Mutations in an antibody Fv designed against a molybdopterin synthase sulfur carrier subunit

The target is the molybdopterin synthase sulfur carrier subunit from Myxococcota.

Target sequence: MGITVLYFAAARDHAGTSEERFEVAAGATVAGLRAQIEERHVALAGKLGQVRFARNERFVPETEVLADGDTVAVIPPVAGG

Starting Fv, numbered sequentially along each chain: VH: EVKLLESGPGLVQPSQTLSLTCTVSGFSLTDFAVSWVRQPPGKGLEWIAAIFDDGSTAYNSALKSRLSINRDTSKSQVFLKMNSLQTEDTAIYFCTRLGIYLIIKYWGPGTMVTVSS VL: DIQMTQSPPSLSASLGDKVTITCQASQDVLEFLAWYQQKPGKAPRQLIRYADKLSLGTPSRFSGSGSGRDFSFSISNVASEDIASYYCLQGLTLATFGAGTKLEIK

Backbone model:
């Protein structure tokens, strides 16, 4: 399945890009995608524990199952709100 | 397909309360936030209020004392009330669906509200 | 509240020109800024989301850039269908629109 990942704030800085494509297995969850992101970007390894994920602009838990063509946003906590 | 449709009274008198309804389809109100934006004739866009997926609300600071936003999730409806209308409240009122935080992704066609004696 | 200062308030361009519109936020809004096109009598249309990402259906001659407080929106190769008003929106805290820029073709 093809997934587009968007990186915001500090995650964008650590990934070195704001947008990226991933291929994941059928039935993959956000947790599985997170692991692939950490493998590809060593600077993000261990830093995604406090981010929020949004699937197609809906905030979701890491147990969320992904579908082909989904966009997943990686949103670190922001100061001050 | 995401759709938003505003309905309202059209013409109201000063000092009355505006009641607007937004009927949504193609998504659940428990998954996405909805906001209201208005535009006086010939003028710019002004964000008014939002109701978030968890039912929490946010209001434009200048208008907050006159505004109330609510929803009925089972009917897929969002309601805006604005008290103490003045002629300056004459505008097209848009219902919107938000993306991440308050970034607007989808717009309804808008409904015209004229405040006139 | 965050103020958005949009410049210029109006533009007159020839077909084929490149034009640039700017927005400055009074506080850091990260990349939570979008650009909208509005034609008379119509609802606005999102062209650019999250500062620099083309929304679905936006022609590639539109572009956005910036982060934090300073943002730019450009139209390369201006066409007659680009006659519209353009607005930035910050959406990090209590959404705020810029005052708008009216684009005309001379």

All structures here are computed, and every statement about binding is a prediction from a modelled interface rather than a measurement.

Round 1 makes heavy I100K in CDR-H3, which is predicted to be very harmful relative to the parent, the best design so far. Heavy Ile100 lies against target Phe8 and Ile75, whereas the lysine variant cannot be placed on the target with confidence. A charged group is probably costly to bury against these nonpolar side chains, and isoleucine stays.

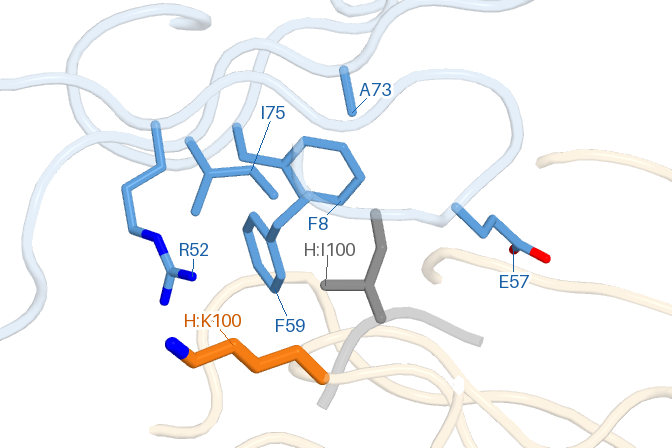
Heavy I100K laid onto the parent's pose, with the old side chain gray, the new one orange and target residues, including Phe8, Phe59 and Ile75, blue. These views use one predicted model apiece and draw its polar contacts as dashes; only those that persist from model to model count as bonds in the text.

Round 2 makes heavy F32Y in CDR-H1, and the variant ranks higher. The phenylalanine rests against target Glu57 and Arg58. Tyrosine keeps the Arg58 contact and adds a hydrogen bond to the backbone of target Asn56, so its hydroxyl plausibly anchors the ring to this loop. The variant becomes the parent.

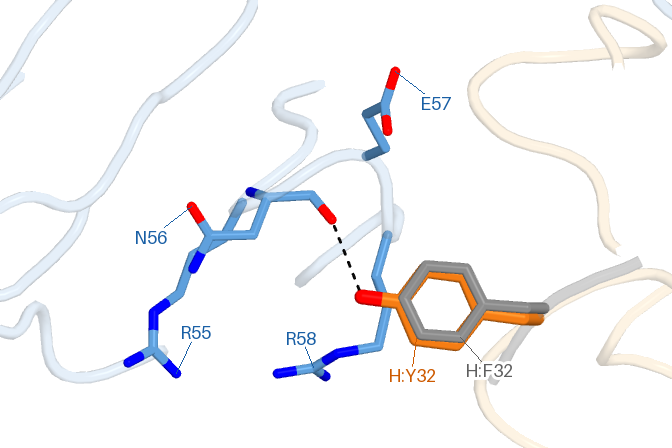
Heavy F32Y beside target Asn56, Glu57 and Arg58.

In round 3, heavy Y32T ranks lower. Threonine loses the bond to target Asn56 and only grazes Glu57 and Arg58, while heavy Ile100 and Tyr101 give up some packing. New polar contacts, including a salt bridge from heavy Asp53 to target Arg52, do not compensate. The position seems to need the reach of a ring, and tyrosine is kept.

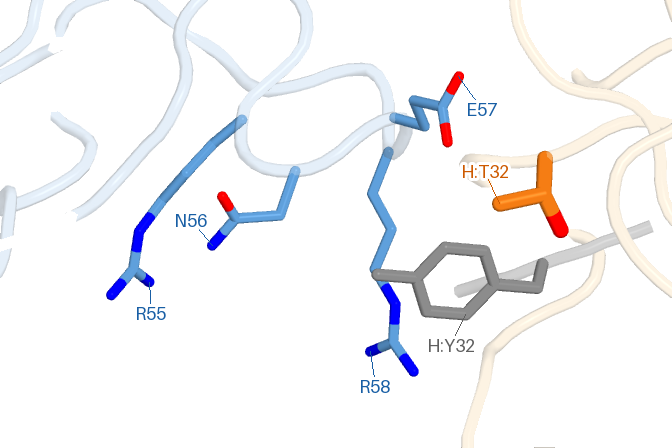
Heavy Y32T beside target Asn56, Glu57 and Arg58.

Round 4 introduces light Y50W in CDR-L2, which is predicted to be strongly harmful. The tyrosine contacts target Phe8 and Glu57 and hydrogen-bonds to the latter. Tryptophan lies against target Leu6 and Phe8 without that bond, and CDR-H3 loses contacts with target Ala54, Glu57 and Phe59. Both the missing hydroxyl and the added bulk may contribute.

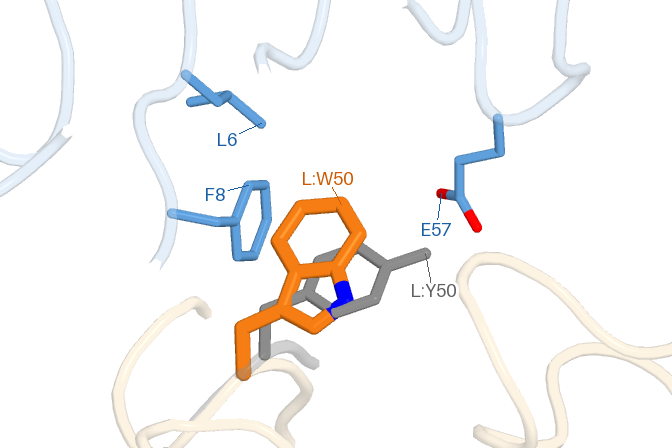
Light Y50W with target Leu6, Phe8 and Glu57.

Heavy I100N, in round 5, ranks lower than the parent. Asparagine still meets target Glu57 and Ile75 but lacks the isoleucine's contacts with Phe8 and Ala54. Heavy Tyr101 trades target Phe59 for Phe8, and light Leu30 leaves target Val78. A polar side chain of similar size appears to be a poor match for this largely hydrophobic patch.

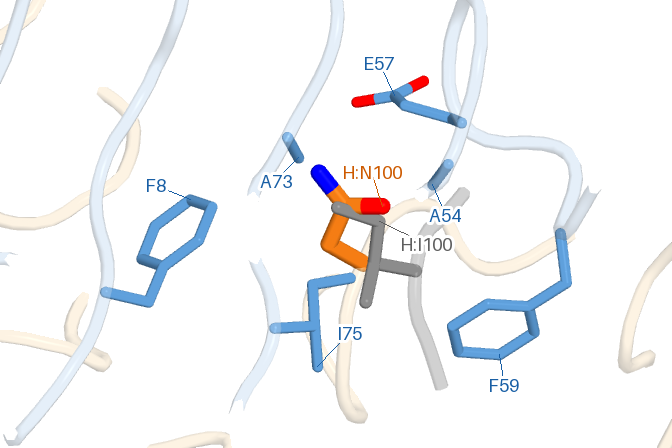
Heavy I100N among target Phe8, Ala54, Glu57 and Ile75.

Round 6 tests light K53Y in CDR-L2, and it is predicted to be harmful. Both side chains touch target Leu6. Lysine hydrogen-bonds to target Ser18, while tyrosine bonds to the Ser18 backbone and to target Arg12. These contacts do not explain the drop, and lysine is retained.

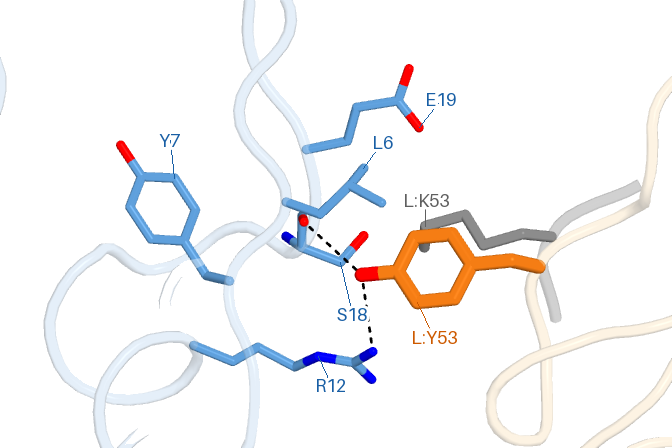
Light K53Y near target Leu6, Arg12 and Ser18.

In round 7, light T93H in CDR-L3 is predicted to be helpful. Threonine has no lasting contact with the target, whereas histidine brushes Ala79 and Gly80 in the target's C-terminal tail. The longer reach may account for the gain, although the contact is faint. The mutation is carried forward.

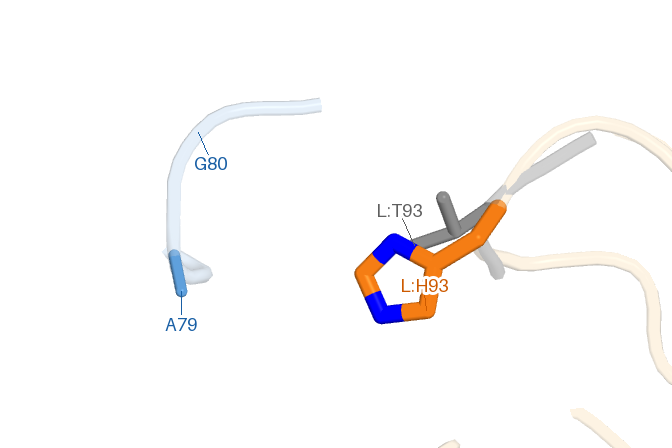
Light T93H near target Ala79 and Gly80.

Round 8 changes the same position with light H93N, which ranks lower. Asparagine does not maintain the histidine's contact with target Ala79 and Gly80, suggesting that polarity alone is not enough to engage the tail.

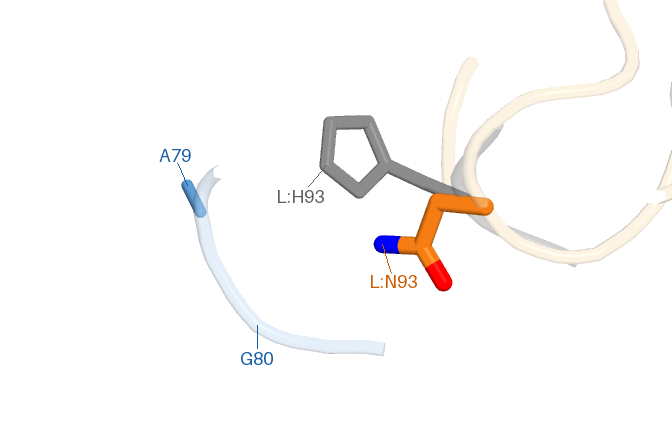
Light H93N near target Ala79 and Gly80.

With light F32L in CDR-L1, the round 9 variant ranks far lower. Phenylalanine spans target Phe8 and Ile75, but leucine reaches only Phe8. Heavy Ile100 and Tyr101 both lose target Phe59, and Tyr101 picks up target Pro76 and Val78. The aromatic ring may therefore support CDR-H3 as well as cover the target, which a smaller aliphatic group would do less well.

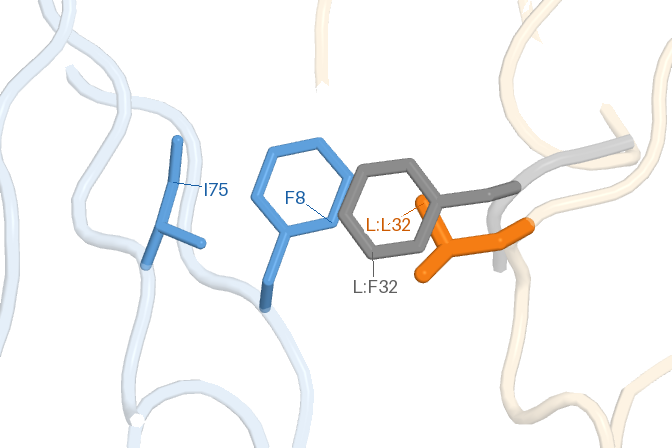
Light F32L with target Phe8 and Ile75.

Round 10 makes light L92R in CDR-L3, a mutation predicted to be very harmful. Leucine sits against target Val78, while arginine only skims Ala79. Light Leu30 also loses Val78, and heavy Ile100 loses target Phe59. The long, charged side chain probably breaks up a small hydrophobic cluster around the valine.

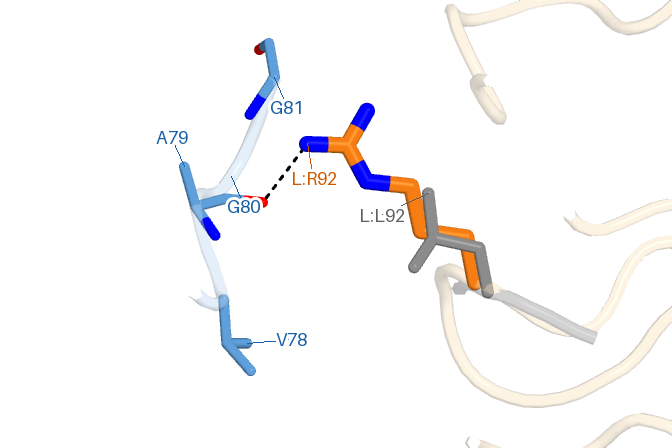
Light L92R along target Val78, Ala79, Gly80 and Gly81.

In round 11, heavy I100Q ranks far lower. The parent's isoleucine is surrounded by target Phe8, Ala54, Glu57, Phe59 and Ile75, and with glutamine no reliable binding mode emerges. Together with the lysine and asparagine results, this points to a need for a compact nonpolar side chain.

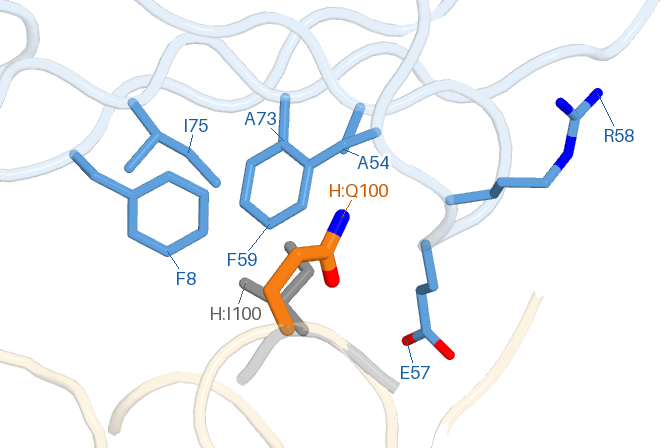
Heavy I100Q among target Phe8, Ala54, Glu57, Phe59 and Ile75.

Light Y50F, in round 12, is predicted to be strongly harmful. Phenylalanine touches target Leu6 and Phe8 but loses both the packing and the hydrogen bond with Glu57. A new salt bridge from light Arg49 to that glutamate does not make up the difference. Because only the hydroxyl is removed, its hydrogen bond is likely to be a large part of the tyrosine's value.

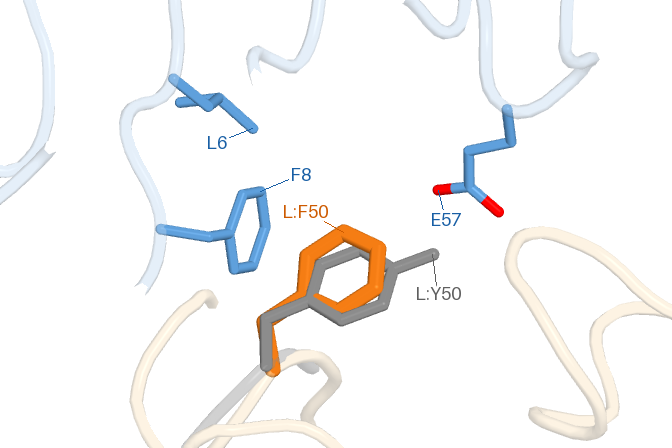
Light Y50F with target Leu6, Phe8 and Glu57.

Round 13 introduces light H93G, and the variant ranks lower. Without a side chain, the position no longer reaches target Ala79 and Gly80, and light Leu30 loses target Val78. Histidine stays, having outranked threonine, asparagine and glycine, none of which steadily meets the tail.

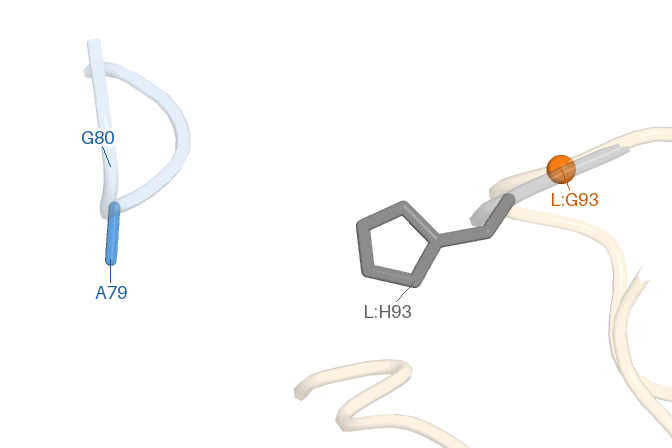
Light H93G near target Ala79 and Gly80.

Round 14 makes heavy K105N in CDR-H3, which is predicted to be helpful. The lysine's packing and salt bridge with target Glu57 give way to a hydrogen bond from asparagine. Salt bridges appear between light Arg49, a framework residue, and target Glu57, and between heavy Asp31 and target Arg58. The shorter, neutral side chain may let the arginine pair with the glutamate while light Tyr50 keeps its bond. This variant becomes the parent.

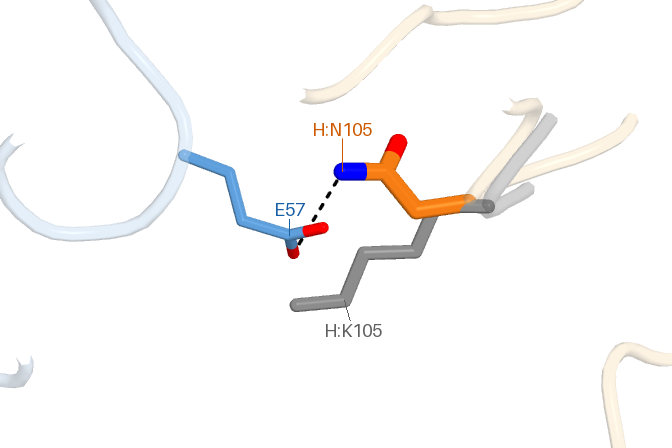
Heavy K105N beside target Glu57.

In round 15, heavy A33G in CDR-H1 ranks higher. Neither residue makes persistent contact with the target, so the contacts offer no explanation. An effect on loop conformation next to heavy Tyr32 is possible but unproven. Glycine is carried forward.

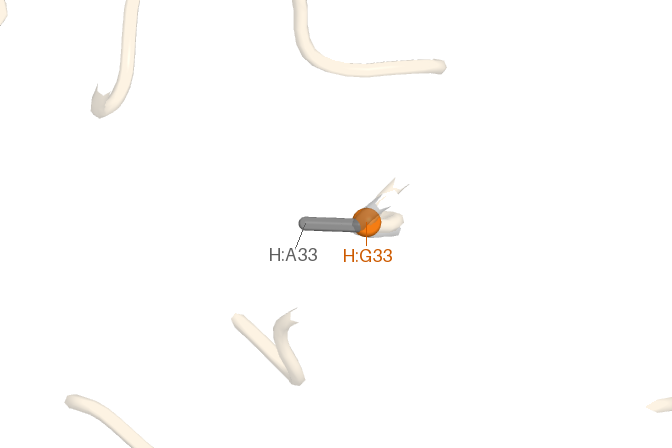
Heavy A33G, with no target residue close enough to be drawn.

Round 16 repeats light Y50W on the current parent, and it is predicted to be harmful, though less so than in round 4. This time tryptophan contacts target Glu57 as well as Leu6 and Phe8, but it still lacks the tyrosine's hydrogen bond, and light Lys53 loses target Leu6. The missing bond is common to every replacement tried here and is a likely cause.

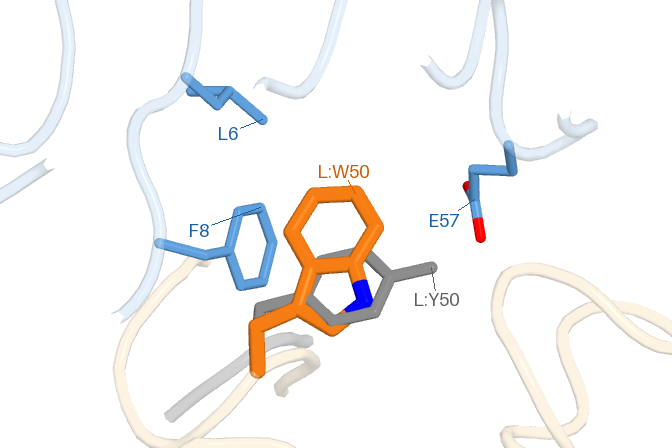
Light Y50W in the later parent, with target Leu6, Phe8 and Glu57.

Heavy G99K in CDR-H3, tested in round 17, ranks far lower. Glycine lies just within reach of target Glu57, and the lysine variant yields no dependable model of the complex. Despite the nearby negative charge, there may be no room for a long side chain, or the loop may need glycine's backbone freedom.

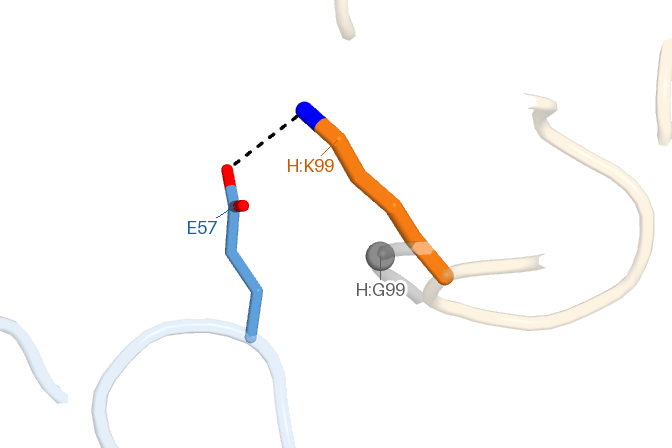
Heavy G99K beside target Glu57.

Round 18 makes heavy Y101R in CDR-H3, which is predicted to be very harmful. Tyrosine covers target Phe59 and Ile75, whereas arginine makes only glancing contact with Val78, and heavy Ile100 loses Phe59 too. A flexible, charged side chain seems unable to replace the ring on this nonpolar surface, and the parent stands.

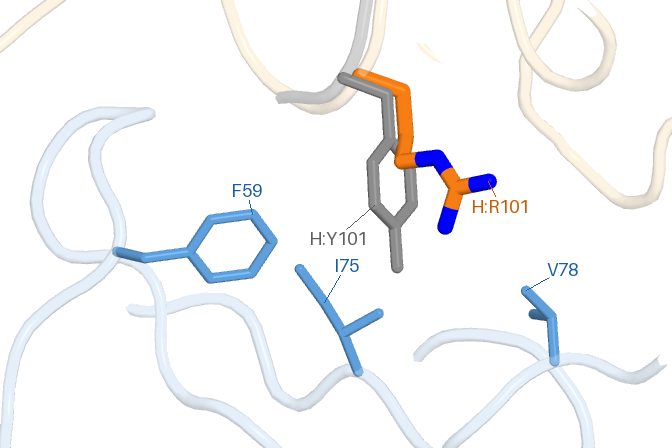
Heavy Y101R with target Phe59, Ile75 and Val78.

The best design is the round 15 variant, which carries heavy F32Y/A33G/K105N and light T93H. It ranks far higher than the starting Fv, and its interface is predicted with confidence. In this model, light His93 rests against target Gly81.

Final sequence: VH: EVKLLESGPGLVQPSQTLSLTCTVSGFSLTDYGVSWVRQPPGKGLEWIAAIFDDGSTAYNSALKSRLSINRDTSKSQVFLKMNSLQTEDTAIYFCTRLGIYLIINYWGPGTMVTVSS VL: DIQMTQSPPSLSASLGDKVTITCQASQDVLEFLAWYQQKPGKAPRQLIRYADKLSLGTPSRFSGSGSGRDFSFSISNVASEDIASYYCLQGLHLATFGAGTKLEIK

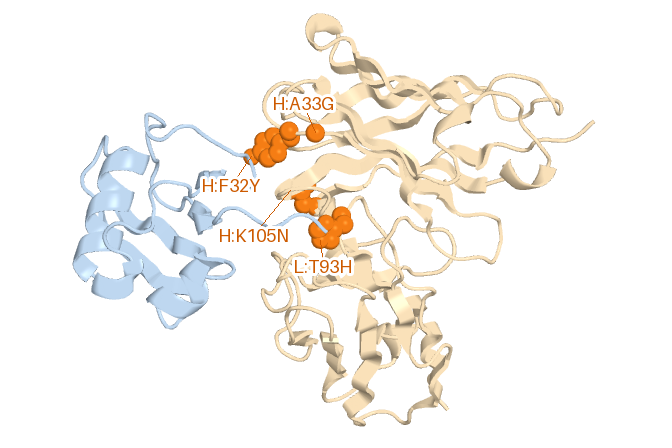
The final complex, with the target pale blue, the binder pale orange and the side chains that differ from the start as orange spheres.

The predictions favor a binder that covers target Phe8, Phe59 and Ile75 with nonpolar side chains: a compact isoleucine at heavy 100 and aromatic rings at heavy 101 and light 32. Beside this patch, target Glu57 is best served by the hydroxyl of light Tyr50, a neutral hydrogen-bonding residue at heavy 105 and a salt bridge from light Arg49. Tyrosine at heavy 32 ties down the same target loop through the Asn56 backbone. At the edges, the models prefer leucine at light 92 against target Val78, histidine at light 93 toward the tail and, for reasons the contacts leave open, lysine at light 53 and glycine at heavy 33. They disfavor polar or charged replacements at the hydrophobic contacts, lysine in place of heavy Gly99, loss of the ring at position 32 of either chain, and even conservative aromatic substitutes for light Tyr50.